Our target was an NAD(P)-binding domain-containing protein.

Target sequence: MPDRSSFARPRLLIVGCGDVGMRLLPLLAGKFRVFALTSQPERRAELRALGAVPLVADLDRPATLTRLRRLAPWVLHLAPPQPDGEHDRRTRHLAAALGKVERMVYVSTSGVYGDCGGALVHEHRPVAPRNARARRRVDAERILRAWALASGASLSILRVPGIYADDRLPLRRLEQGTPALRAEDDVYTSHVHADDLARIVLASLQRGRAGRVVHAVDRTRMKMADYFDAVADAFGMHRPPRLARADLEGAVSPMLLSFMSESRQLDDTRLRRELRVRLRHPDVATTLARLRAA

Starting minibinder: MKFDIENLTKEDREEIRKEVNKEMDKIVKKIFEQFKKEGISDDKQFRFGDKVNDVINAILDDDKLLKEFLRIVQK

Structure prediction before any mutation:
């Protein structure tokens, strides 16, 4: 057996160790010495329990980031932008603090494409963000591409659609009776199980090519309201009421309405053929059938 | 489709991107169908698509190039 000393393991920094980061930690055990950046000191114990070295720092406060320089040659950037403005200040601060690294995987969003009229979208499709949330993600991608070019780092970008999991389903929305669109007004959404997303992030770190964008997407082909119906059925809940688009404007939040205004399906060819990921949770229907049987 | 080229709004720019993306998707799809027939490797197809994306962004992200492009196609 090769030497398993922790001093022989390459260092890996996780920036933004939330739900997906926590699912990544078991997959990284034995392969890397993992540092996890958090702005919340109270999270240190849970991160240590999963084998990470917690680093308390705040991407909104650049002076707290000085310890990141030359800390690790491998970086997983999982942190979302701050919730305001047109630019990702957090990613800008991170890129400045890191300097040169060997390799970064950035988790972006499929929202960068805007509305695609239900089309099947490939990663070569140019971005067309329709709101500030998406523009912050496009800004993050641009910052990181410029940083990678200047530093020589290998950058891989994952564009991620709706994340779900066994414990990450819209049950509260269903309990509240939040309405959905009638079929003729509805939009296509794409999905990925959070455990598979963690596996895709690891695969991108190991096998991703420099400069490549890959969709982190499963095989689900559903419109948004069909997804909520399927969850409701699996849990014995009432299906959401269906309304025309015009009637939803006053019945749902502006943020939710913005998601209901963008219809796209994501192609998975790069995920399957280049990253060679075999999904454990291939679609929403399979997951819901398993949960119903449990 | 006519834009006030000298006074492009944010909304105009979003619409231009949407329309350009729609047309380029059609063209790239035809090219990829031909690539499949010719047995072109996945890596080469992905790089070609990424180069097309780079060219589109270079035009749409440069205000002078965007305006010259619009002047030509709106005549």

Nothing here was measured in a lab: the structures and the outcomes were all computed.

## Step 1: F46N

We began on the binder's second helix, with F46N. The phenylalanine lay against the target's R212, T269, R270 and E274, and its backbone hydrogen-bonded to R270.

Predicted binding was far weaker, and the binder could no longer be placed reliably. A small, polar amide probably could not replace a broad ring resting against those long side chains.

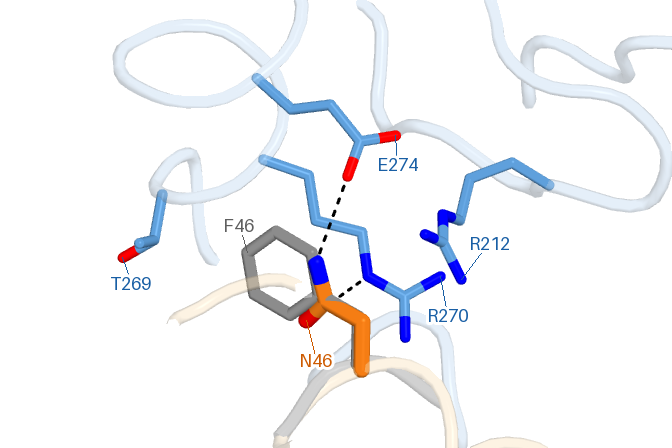
F46N beside target R212, T269, R270 and E274, with the old side chain gray, the new one orange and target residues blue. The close-ups each come from a single predicted structure, whose polar contacts are dashed; only those that persist from model to model count as bonds in the text.

## Step 2: D50N

One turn along the helix came D50N. This aspartate formed salt bridges with the target's R212 and R270.

Computed binding went down sharply, leaving no trustworthy arrangement to inspect. Asparagine has nearly the shape of aspartate but no charge, so the negative charge was the likely loss.

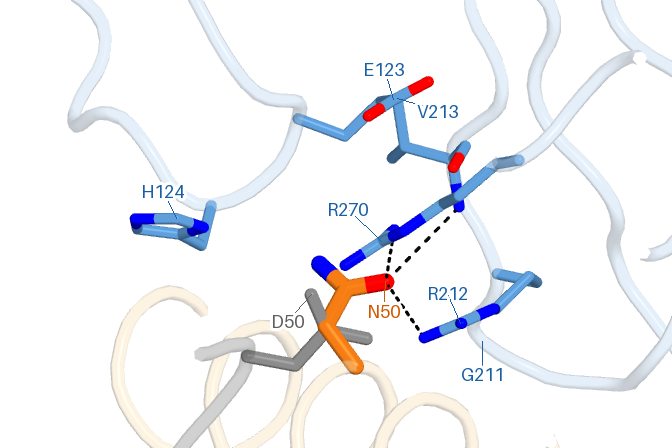
D50N among target residues including H124, R212 and R270.

## Step 3: F46P

Still on the starting design, F46P put proline in place of the ring that met target R212, T269, R270 and E274.

This was a much poorer predicted binder, with no dependable docking. The missing ring was again a plausible cause, and proline, lacking a backbone NH, may also have disturbed the helix.

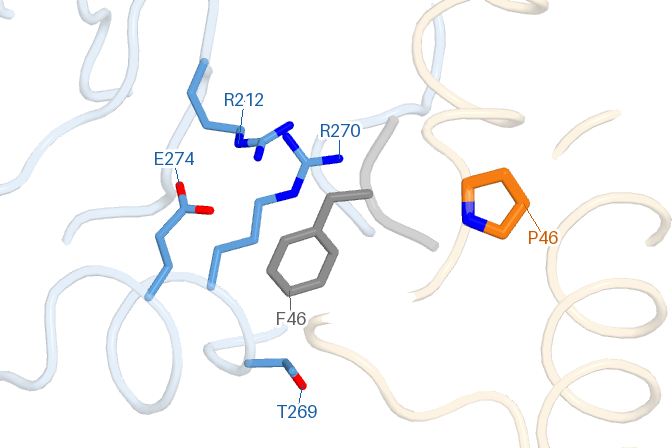
F46P laid onto the earlier design's pose, near target R212, T269, R270 and E274.

## Step 4: V28M

V28M took us to the first helix, where valine rested against the target's H124.

The variant outperformed the start in silico and became the running best. Methionine still touched H124. Elsewhere, binder N53 gained hydrogen bonds to the backbone of target H124 and R125 but lost contact with P126, and binder K18 lost its salt bridge to target D115. The longer, flexible side chain may have let the helices settle more favorably against this loop.

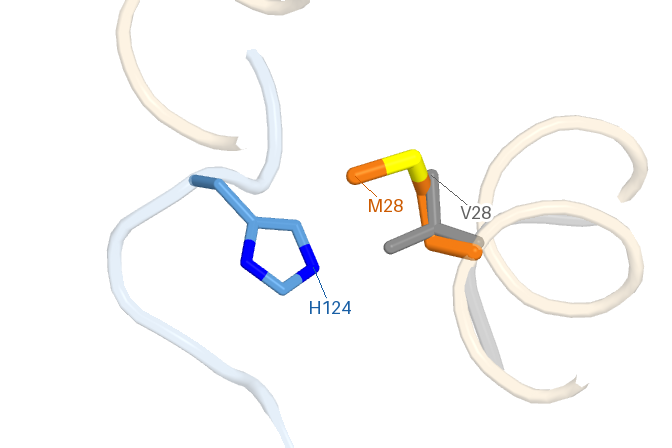
V28M next to target H124.

## Step 5: L60K

With M28 carried forward, the next mutation was L60K, on the second helix. The leucine had no consistent contact with the target.

Computed binding fell steeply, and the binder's placement became uncertain. Interface contacts did not explain this. Perhaps leucine supported the binder's own fold, or perhaps added positive charge suited this arginine-rich surface poorly.

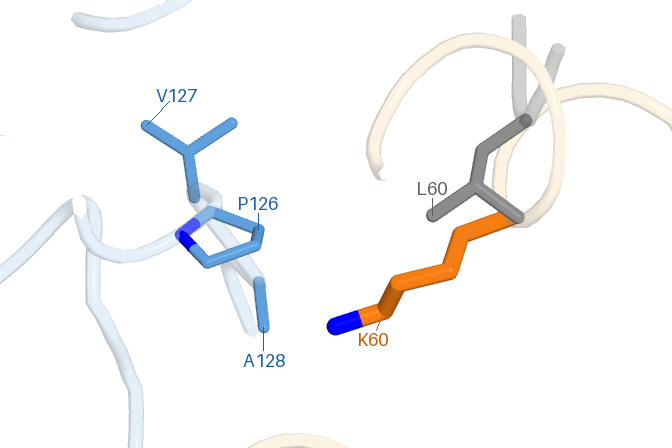
L60K with target P126, V127 and A128.

## Step 6: D50L

D50L exchanged the aspartate that paired with target R212 and R270 for a hydrophobic residue.

It underperformed the running best by a wide margin in silico, giving no credible complex. Leucine branches much as aspartate does, but it presumably offered the arginines nothing to replace the charge.

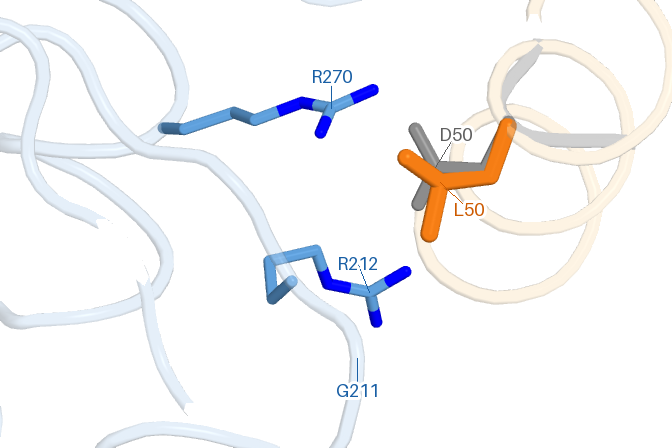
D50L superimposed on the earlier design's pose, with target G211, R212 and R270.

## Step 7: D50G

D50G removed that side chain altogether, including the carboxylate that reached target R212 and R270.

Once more, predicted binding was much weaker and the binding mode unresolved. Glycine can loosen a helix, but the simplest reading was what asparagine, leucine and glycine shared: none was negatively charged.

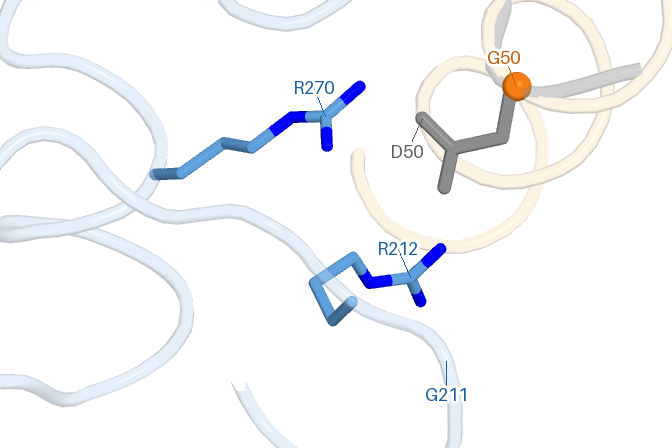
D50G laid onto the earlier design's pose, with target G211, R212 and R270.

## Step 8: F46L

F46L placed leucine where phenylalanine leaned on the target patch around R212, R270 and E274.

The result was a far poorer predicted binder, without a reliable position on the target. Hydrophobic character alone was apparently insufficient. Together with asparagine and proline, leucine pointed to a need for the ring's size and flat face, a shape that often suits arginine neighbors.

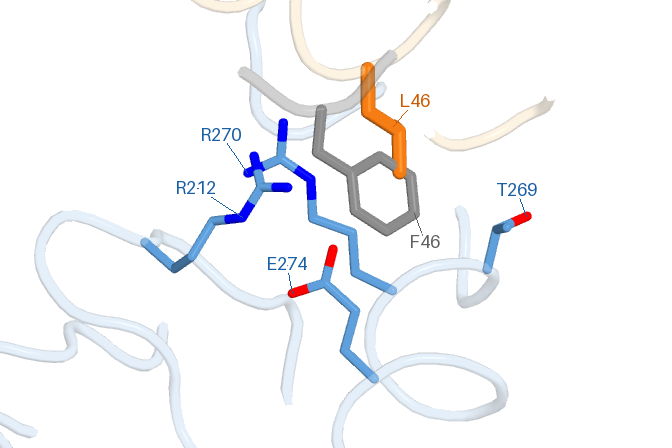
F46L beside target R212, T269, R270 and E274.

## Step 9: N21D

Back on the first helix, we came to N21D. The asparagine touched target R125 and P126 and hydrogen-bonded to the P126 backbone.

Computed binding went down a long way. Aspartate stayed against R125 and even formed a salt bridge with it, but the P126 contacts vanished, as did binder N53's hydrogen bonds to the target backbone. Asparagine can donate a hydrogen bond to a backbone carbonyl, whereas charged aspartate cannot. That bond seemed to be worth more than the new charge pair.

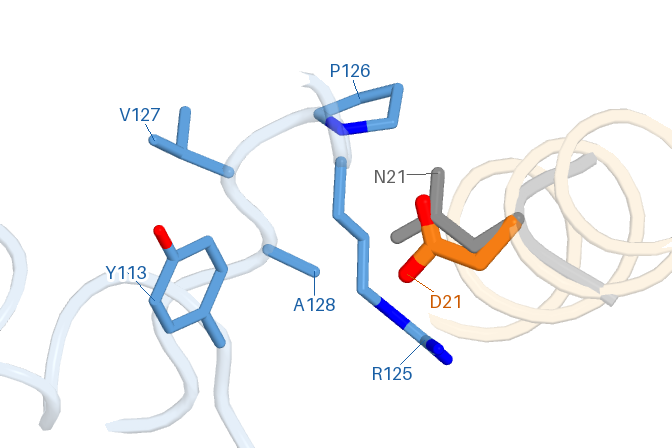
N21D with target Y113, R125, P126, V127 and A128.

## Step 10: K10E

K10E reversed a charge early in the first helix, where lysine sat close to the target's similarly positive R135.

Predicted binding was essentially unchanged, so the running best kept K10. Glutamate found no lasting partner, although binder D42 now nestled against target R273. Any repulsion relieved here was probably minor or offset by other changes.

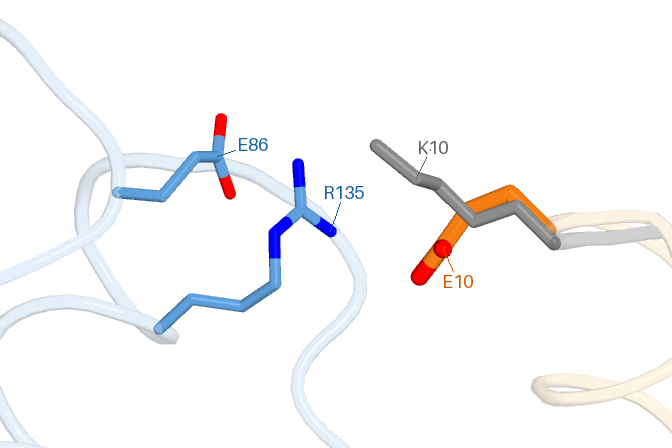
K10E with target E86 and R135.

## Step 11: G49Y

G49Y introduced tyrosine on the second helix, at a glycine that only grazed target H124.

In silico, it underperformed badly, and no convincing bound arrangement emerged. The likely reason was space: a large ring between binder F46 and N53 could have held the helix away from the target.

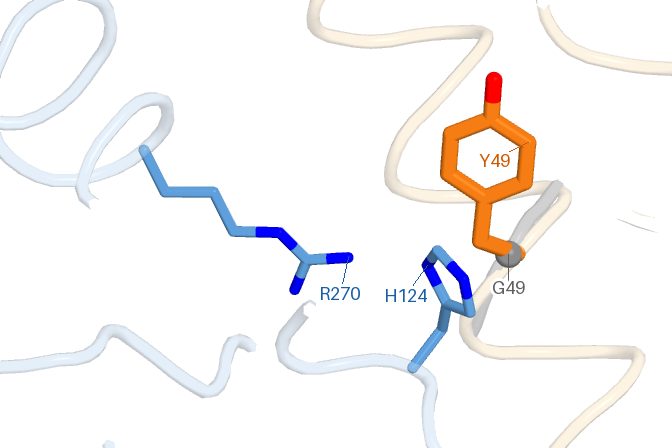
G49Y near target H124 and R270.

## Step 12: N53S

A turn further on came N53S. In the running best, this asparagine lay against target H124 and hydrogen-bonded to the backbone of H124 and R125.

Predicted binding was stronger, and S53 joined M28 in the running best. Serine kept both kinds of contact with H124 but gave up the bond to R125. Binder N57 now touched target P126 and hydrogen-bonded to the V127 backbone, while binder F46 lost contact with target T269. The shorter side chain may have let the helix approach the loop closely enough to engage N57.

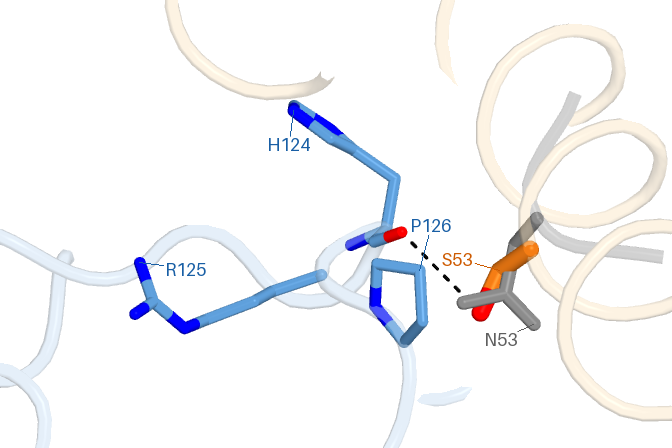
N53S alongside target H124, R125 and P126.

## Step 13: E14Y

E14Y changed a first-helix glutamate that rested on target R130 and formed a salt bridge with R135.

Computed binding went up, and this mutation was carried forward too. Tyrosine spread across target A128, P129 and R130 and hydrogen-bonded to the backbone of D115. Binder E11 also gained a salt bridge with R130. A ring with a polar tip could both cover the loop and bond beside it, which plausibly outweighed the lost pairing with R135.

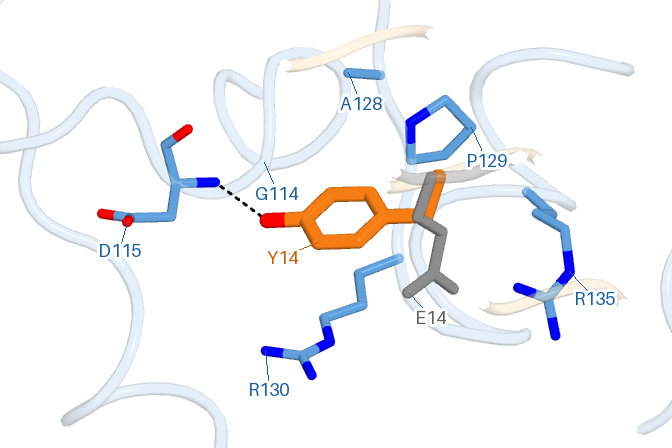
E14Y among target G114, D115, A128, P129, R130 and R135.

## Step 14: D61A

D61A trimmed a second-helix aspartate that formed a salt bridge with target R142.

The variant performed about the same in silico, and the running best retained D61. Alanine made no persistent contact with the target. The bridge apparently contributed little, as often happens with charge pairs exposed to water.

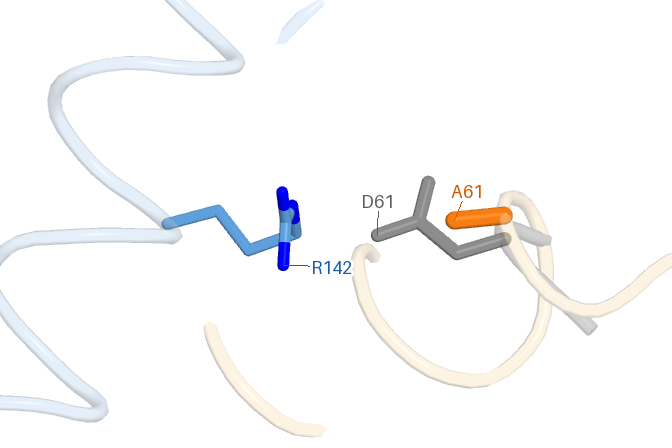
D61A with target R142.

## What the predictions favored

The best design overall carried V28M, N53S and E14Y, and was a far better predicted binder than the start, with a confidently modelled interface.

Final sequence: MKFDIENLTKEDRYEIRKEVNKEMDKIMKKIFEQFKKEGISDDKQFRFGDKVSDVINAILDDDKLLKEFLRIVQK

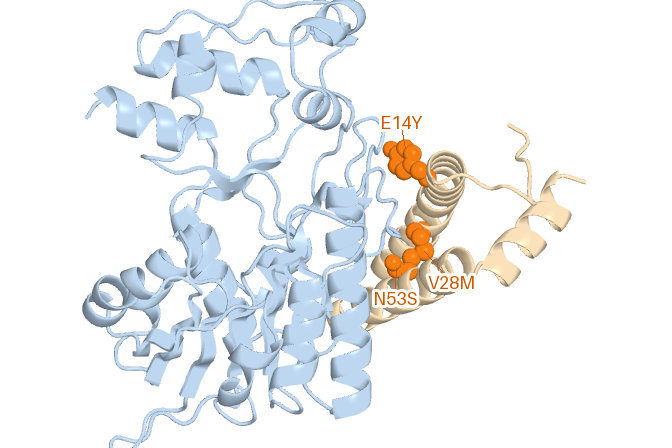
The whole final complex, with the target pale blue, the binder pale orange and side chains that differ from the start as orange spheres.

So what did this target want? At the patch around its R212 and R270, the predictions favored an aromatic ring at binder position 46 and a negative charge at 50. Every replacement tried for F46 or D50 greatly weakened predicted binding.

Along the target's loop from H124 to R130, they favored close packing and hydrogen bonds to the backbone. On the binder, that meant tyrosine at 14, a hydrogen-bond donor such as asparagine at 21, methionine over valine at 28, and a small, polar serine at 53. The charges at binder positions 10 and 61 mattered little in the mutations tried.

The predictions argued against a bulky residue at binder position 49, lysine in place of L60, and trading N21's bond to the target backbone for a salt bridge, however inviting the target's arginines looked.